Editing a minibinder against an archaeal Nudix hydrolase domain

The target, a Nudix hydrolase domain-containing protein from Archaea: MKRAVVALVEHEGKILLGKKRRDSEGYFAGKWHIPGETMEDDETDEEALIRGMREEAGIEIRVGRYLAQHISPKGTLVRWYECIPQTYDISNGSDLEAIAWTPKKEVPSICKTSHLWPDEIKRYFRM

The starting design, a helical minibinder of 94 residues: SEKEKLIEKIRKISEILEKKYGENVVMDFLIILRIKFDKEQTGFTLEKLKEIVKNITDEEIKEKFKEFFKEDISEEKLKKIRKLRKEFLKLLNQ

The two are predicted to dock like this:
């Protein structure tokens, strides 16, 4: 089963979001999303999250508590973690068009697939 | 397990059909199926998936697309999903 992790990074009432390049492959091309990474072989959830945040956002994180999991429409097991930023100056990786600290209240409307999120994540966003 | 086998089958079918229809069309269809599954409160089985894919109508596709994405599905995308549904069902029956 394909596995992925999602980093829920909050700083001063804002959530880290990334926008994929419009010319990229995949469903999220040109769309804002909460950053995540497909797991590599033998990689732990923590290793994937730390690698992903360096690659996509240029920040250092500590992995916090496990929040939830669900199966995506295409059958990926997705696990969600609270992540604590250790640095705050963001710069997007090459496969992103933009990276931003986004007001928490705005996140569910900006992320168009938020209605598919686990109930625990919906509660976190007061959805 | 049977659930894991079904999930893997869906993933493989999706990979095949994405080459023909593109990732956006395939994912939109899978989202619509997920919504219909959730509303019917059925068990996640191959038989139930086949039944849903076989019986879902253009009207249901339009309705659930608009409900989820807050916009009307284009006729071009609807035509692609109609064809995709038939091929998806064929592959499920293999």
């Amino acid at each position: 089963m394909k596995r992925a992790v999602v980093a829920l990074v909050e700083h001063e009432g804002k959530i880290l979001l990334g926008k994929k390049r419009r010319d990229s492959e995949g469903y999220f091309a040109g769309k804002w999303h909460i950053p995540g990474e497909t797991m590599e072989d033998d990689e732990t959830d923590e290793e994937a999250l730390i690698r992903g945040m360096r690659e996509e956002a240029g920040i250092e994180i500590r992995v916090g508590r496990y929040l939830a999991q669900h199966i995506s429409p295409k059958g990926t097991l997705v696990r969600w973690y609270e992540c604590i930023p250790q640095t705050y100056d963001i710069s997007n990786g090459s496969d992103l068009e933009a990276i931003a600290w986004t007001p928490k209240k705005e996140v569910p409307s900006i992320c168009k697939t938020s209605h598919l999120w686990p109930d625990e994540i919906k509660r976190y966003f007061r959805m | 397990s049977e659930k894991e086998k079904l999930i893997e089958k869906i993933r493989k079918i999706s990979e095949i059909l994405e080459k023909k229809y593109g990732e956006n069309v395939v994912m939109d269809f899978l989202i619509i199926l997920r919504i219909k599954f959730d509303k019917e409160q059925t068990g996640f089985t191959l038989e139930k998936l086949k039944e849903i894919v076989k019986n879902i109508t253009d009207e249901e596709i339009k309705e659930k697309f608009k409900e989820f994405f807050k916009e009307d599905i284009s006729e071009e995308k609807l035509k692609k999903i109609r064809k995709l549904r038939k091929e998806f069902l064929k592959l499920l029956n293999q």

The site centred on a stretch of the target where strand residues I71 and S72 lead through a loop at P73 and K74 to G75. Around it lay strand residues Q69 and L77, the N-terminal M1 and K2, a loop carrying G26 and Y27, and K112 and T113 leading into a helix with H115 and L116. The binder met this surface with its first, second and fourth helices. All structures and outcomes described here were computed rather than measured.

The first step, I7->A in the binder's first helix, was predicted to leave it better able to bind the target. Isoleucine had rested against target M1 and G75, while alanine touched I71 and G75. Binder E4 now reached M1, and binder S14 reached target K74, suggesting that the smaller side chain let the helix settle more favorably. The edit was kept.

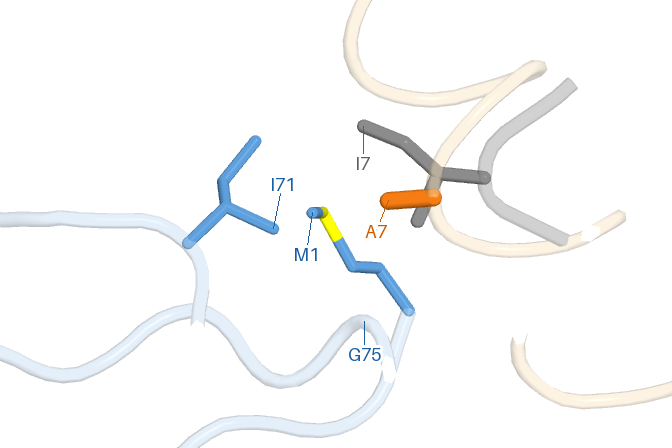
I7->A near target M1, I71 and G75, with the old side chain in gray, the new one in orange and target residues in blue. These views use one predicted model apiece and draw its polar contacts as dashes; the text goes by what most predictions agree on, which may be fewer bonds.

From what the model said, F68->Y in the fourth helix likely diminished binding. Phenylalanine had packed against target T113 and L116. Tyrosine made a hydrogen bond to the backbone of K112 and lay against H115 and L116, but binder D28 lost its hydrogen bond to target Y27. The added hydroxyl apparently did not repay the rearrangement, and F68 stayed.

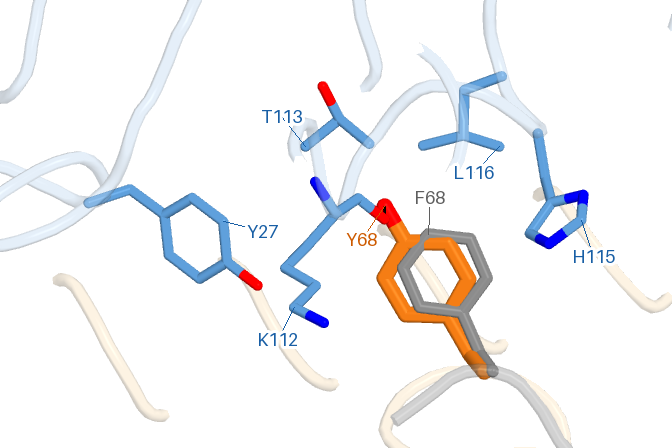
F68->Y with target Y27, K112, T113, H115 and L116.

Predicted affinity after E23->Y/L30->V/R34->M/I35->V, all in the second helix, fell sharply relative to the best design so far. Binder E23 had hydrogen-bonded to the backbone of target G26, L30 had covered P73 and K74, and R34 had bonded to the backbone of I71 and S72; I35 had no lasting contact. The variant could not be placed reliably on the target, so no single edit could be blamed. All four were dropped.

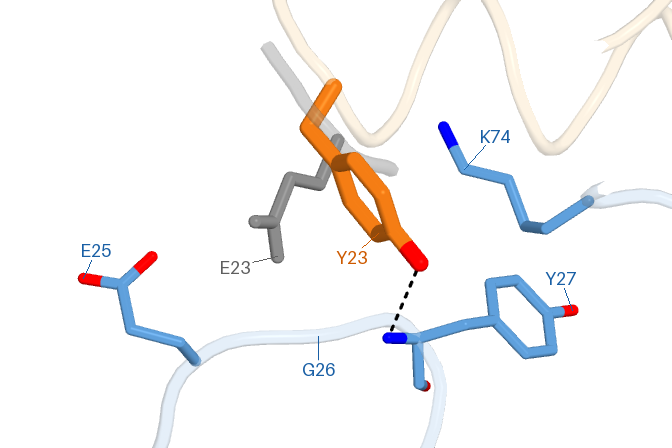
E23->Y with target E25, G26, Y27 and K74.

The I35->G variant was expected to bind less well and was set aside. Neither residue held a steady contact with the target, and binder I31 even gained one with target P73, so the contacts did not explain the loss. Glycine may have weakened the helix or its packing within the binder.

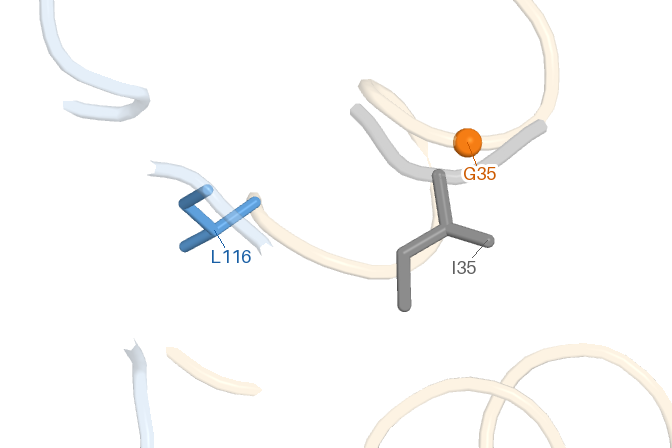
I35->G with target L116.

According to the model, R34->E likely diminished binding greatly. Arginine had made hydrogen bonds to the backbone of target I71 and S72, whereas glutamate only lay against L116. A carboxylate cannot donate hydrogen bonds to backbone carbonyls, which probably accounted for the loss. Arginine was retained.

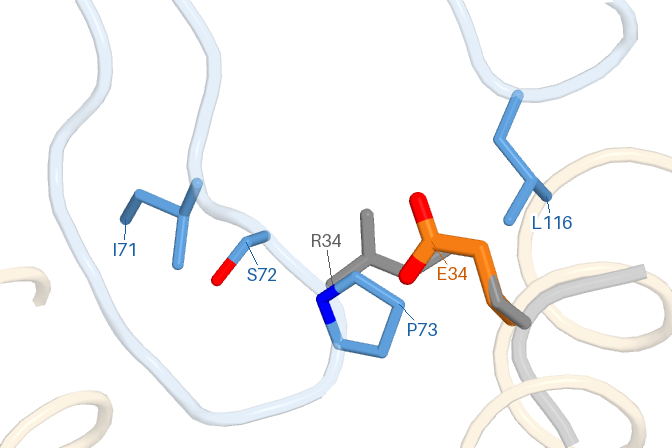
R34->E with target I71, S72, P73 and L116.

With R34->L, computed affinity again dropped far below that of the best design so far. Leucine packed against target P73 and L116 but made no backbone bonds, and binder S14 lost touch with target K74. Nonpolar contact seemed a poor substitute for a hydrogen-bond donor here, and the edit was discarded.

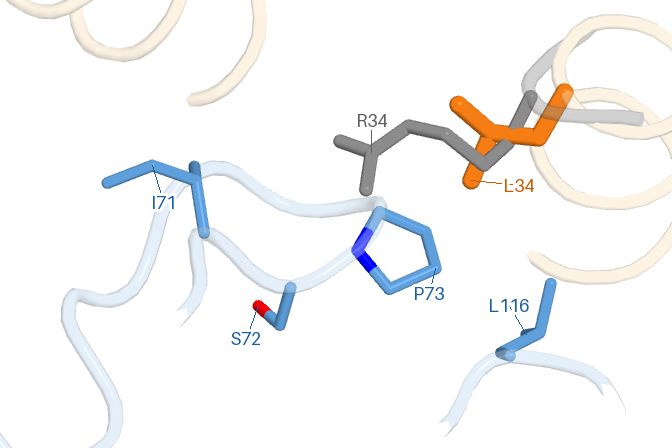
R34->L with target I71, S72, P73 and L116.

The I31->L edit, also in the second helix, was predicted to leave the binder less able to bind. Isoleucine had touched target Y27 and L116; leucine kept Y27 but exchanged L116 for P73. New contacts appeared, including a salt bridge from binder E23 to target K74, but binder S14, D28 and F68 lost their links to K74, Y27 and L116, respectively. A change in branching alone appeared to shift the wider interface, and I31 stayed.

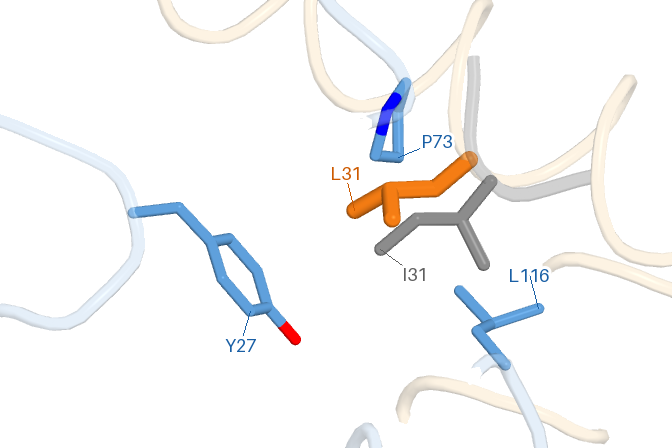
I31->L with target Y27, P73 and L116.

The model indicated that L30->G/R34->Q/F44->L/F68->H likely enhanced binding. Glycine gave up leucine's packing on target P73 and K74, only grazing P73. Glutamine, whose amide can donate hydrogen bonds, preserved the backbone bonds to I71 and S72 and also touched P73. In a binder loop, L44 lost the faint contact F44 had made with I71. Histidine hydrogen-bonded to target Y27 and H115 and lay against T113 and H115, leaving L116.

Elsewhere, binder K3 came to rest on target Q69, I71 and L77, while binder A7 left G75, and binder E23 and D28 lost their hydrogen bonds to G26 and Y27. This step could not divide the credit among its edits, and all four were carried forward.

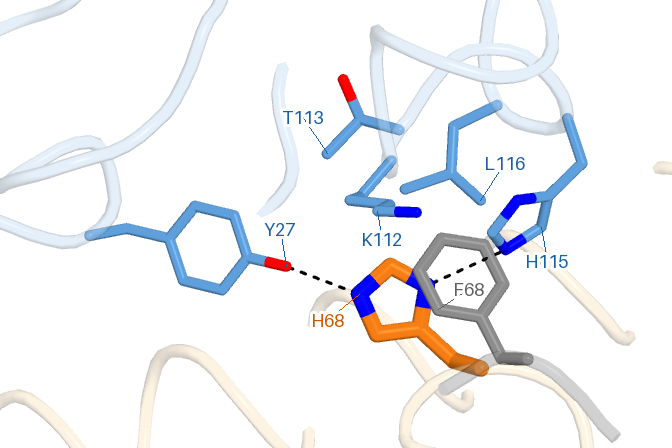
F68->H with target Y27, K112, T113, H115 and L116.

Modelled affinity following R11->F in the first helix increased over the best design so far. Both side chains packed against target K2 and G75, but phenylalanine plausibly offered a flatter surface and removed a positive charge beside that lysine. Binder E8 and S14 gained hydrogen bonds to the backbone of target M1 and K74, respectively, although binder D38 lost a salt bridge to target K122. F11 was adopted.

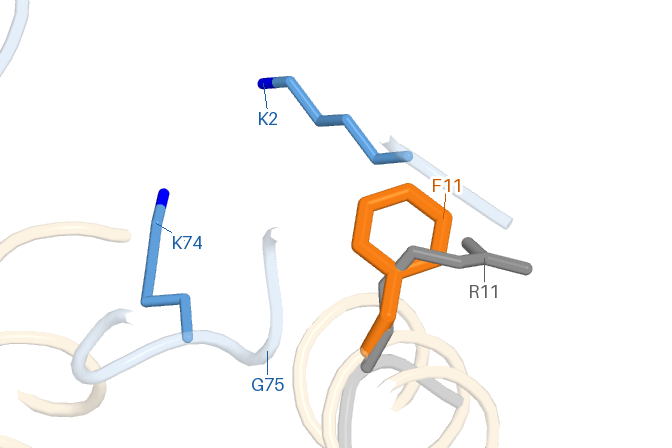
R11->F with target K2, K74 and G75.

The A7->I variant was predicted to be far less able to bind. Isoleucine added target M1 and G75 to alanine's contact with I71, yet binder K3 came away from Q69, I71 and L77. The bulkier residue probably propped the start of the helix off the target, so alanine remained.

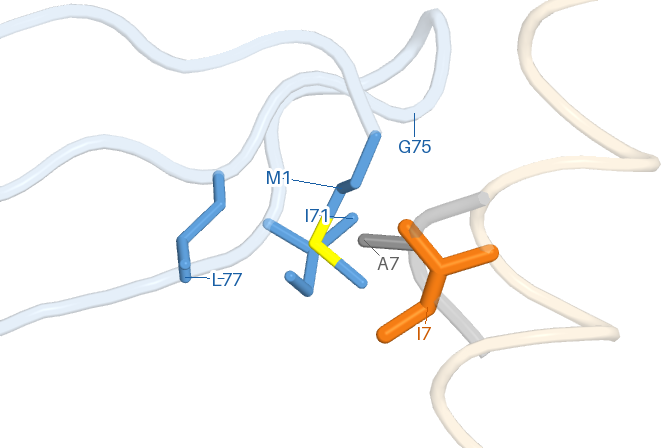
A7->I with target M1, I71, G75 and L77.

From the model, K3->L/A7->M/G30->L/F88->Y likely caused a large loss of binding. Leucine at position 3 kept only target I71 among lysine's partners, methionine spread over M1, I71, G75 and L77, and L30 covered P73 and K74. Position 88, in the fifth helix, had no stable target contact before or after. Binder L6 lost I71, F11 lost G75, and S14 lost its backbone bond to K74. Crowding was a plausible cause, though no edit was isolated, and none was kept.

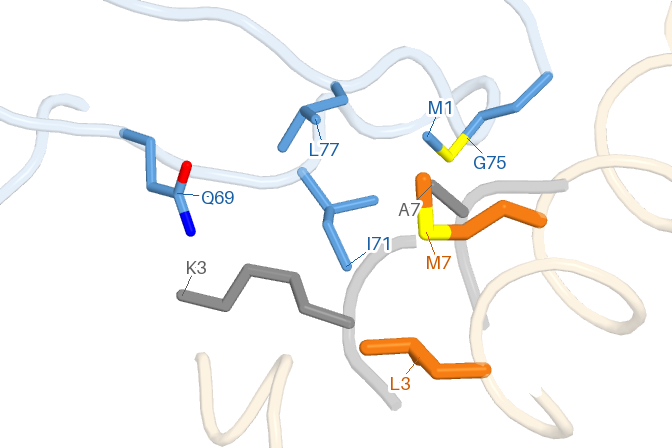
A7->M and K3->L with target M1, Q69, I71, G75 and L77.

Predicted affinity after G30->L alone decreased steeply from the best design so far. Where glycine had just brushed target P73, leucine pressed on P73 and K74. The first helix made some new contacts, but binder K3 lost Q69 and L77, and binder L6 lost I71. In this design, leaving room for the target loop appeared to matter more than covering it, and G30 stayed.

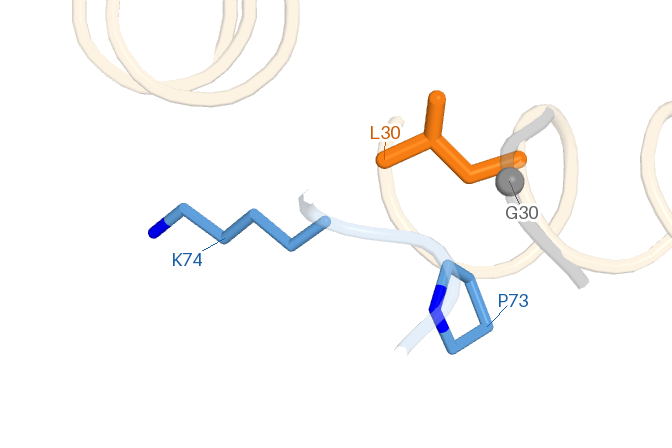
G30->L with target P73 and K74.

The S14->D edit was expected to leave the binder much less able to bind and was rejected. Serine had packed against target K74 and hydrogen-bonded to its backbone; aspartate made only glancing contact with P73, K74 and G75. Binder I10, E18 and E23 also lost their packing on K74. Despite the nearby positive charge, this position seemed to need a small hydroxyl that could approach the backbone.

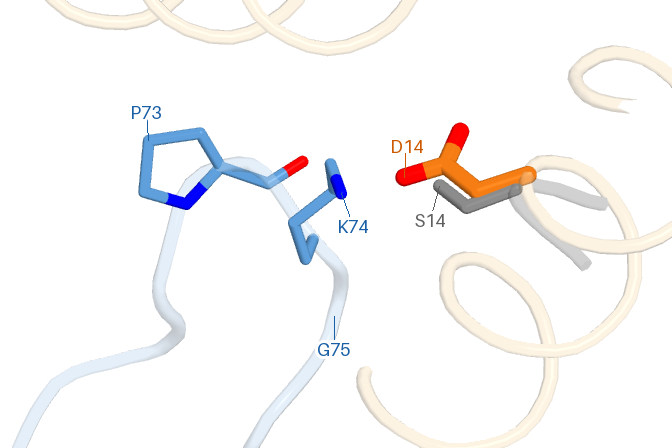
S14->D with target P73, K74 and G75.

By the model's account, E23->Y likely had little or no effect on binding. Tyrosine still touched target G26 and K74 and replaced the salt bridge to K74 with packing on Y27 and a hydrogen bond to its backbone. Binder E18 lost its packing on K74. The gains and losses apparently balanced, and glutamate was left in place.

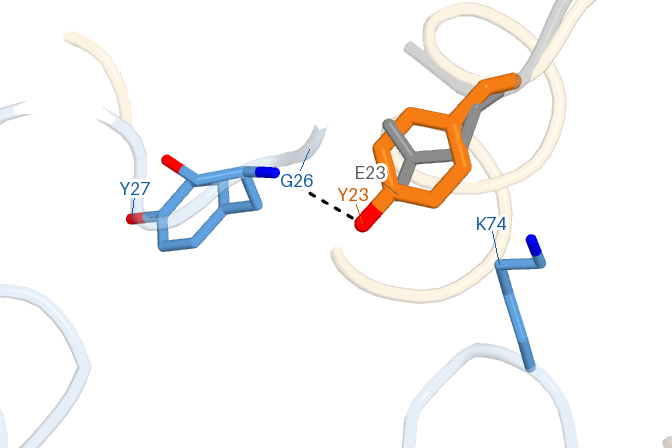
E23->Y with target G26, Y27 and K74.

Computed affinity following A7->E fell far below the best design so far. Glutamate touched target I71 as alanine had, but binder K3 again lost Q69, I71 and L77. Since a charged and a nonpolar replacement shared this effect, size was the likely common cause. The edit was dropped.

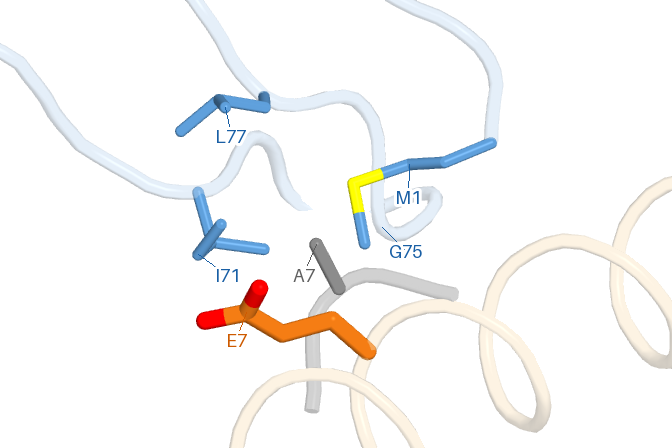
A7->E with target M1, I71, G75 and L77.

The K3->L/A7->I/G30->L/H68->Y variant was predicted to bind far more weakly and was discarded. No dependable arrangement of the complex emerged, so new contacts could not be read. The edits replaced the lysine lying on target Q69, I71 and L77 and the histidine bonded to Y27 and H115, and included two enlargements, at positions 7 and 30, that had each been costly alone.

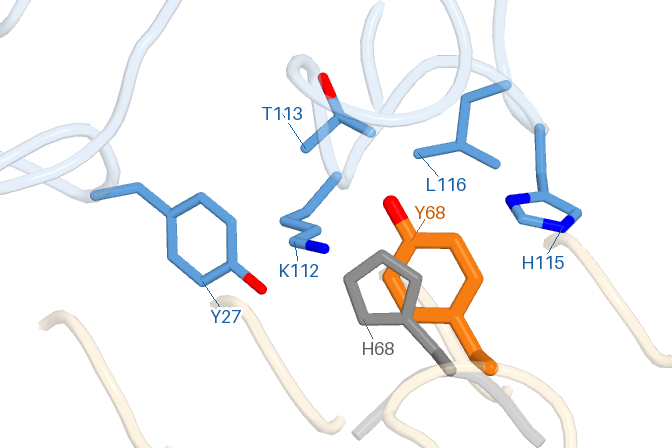
H68->Y with target Y27, K112, T113, H115 and L116.

The model suggested that K3->D/F11->M/E23->Y/Q34->W likely diminished binding. Aspartate traded lysine's broad packing for a hydrogen bond to target Q69, and methionine added M1 to the contacts with K2 and G75. Tyrosine bonded to the backbone of Y27 but left K74. Tryptophan packed along I71, S72 and P73, keeping the backbone bond to I71 but not to S72. Binder S14 lost its bond to K74, and binder M27 and I31 lost P73. A looser hold on that loop may have been responsible, but the edits could not be separated, and none was retained.

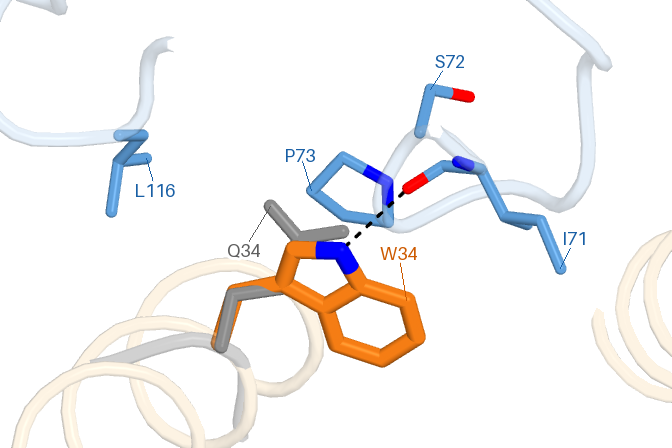
Q34->W with target I71, S72, P73 and L116.

The best design overall carried I7->A/R11->F/L30->G/R34->Q/F44->L/F68->H. It was predicted to bind far better than the starting design, with a confidently modelled interface.

Its sequence: SEKEKLAEKIFKISEILEKKYGENVVMDFGIILQIKFDKEQTGLTLEKLKEIVKNITDEEIKEKFKEHFKEDISEEKLKKIRKLRKEFLKLLNQ

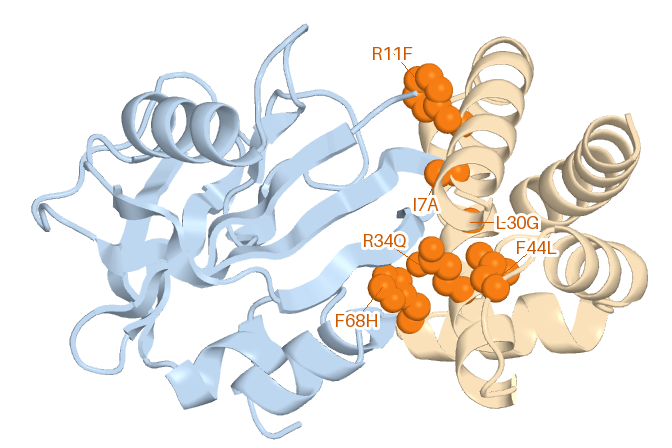
The whole final complex, with the target in pale blue, the binder in pale orange and side chains that differ from the start as orange spheres.

For this target, the predictions favored a close fit around the stretch from I71 to G75. That meant small binder residues at positions 7 and 30, alanine and glycine, which appeared to let K3 lie across target Q69, I71 and L77. It also meant side chains able to donate hydrogen bonds to the target backbone: serine at 14 for K74, and glutamine or arginine at 34 for I71 and S72. Phenylalanine at 11 suited target K2 and G75, and isoleucine at 31 suited Y27, P73 and L116. Binder E18 and E23 formed salt bridges with target K74, though position 23 also tolerated tyrosine. Histidine at 68 linked target Y27 and H115, but its own contribution was never isolated.

The predictions disfavored larger residues at binder positions 7 and 30, aspartate at 14, leucine at 31, glutamate or leucine at 34, glycine at 35 and tyrosine at 68. Extra contact from one side chain was of little use when it displaced others from the target.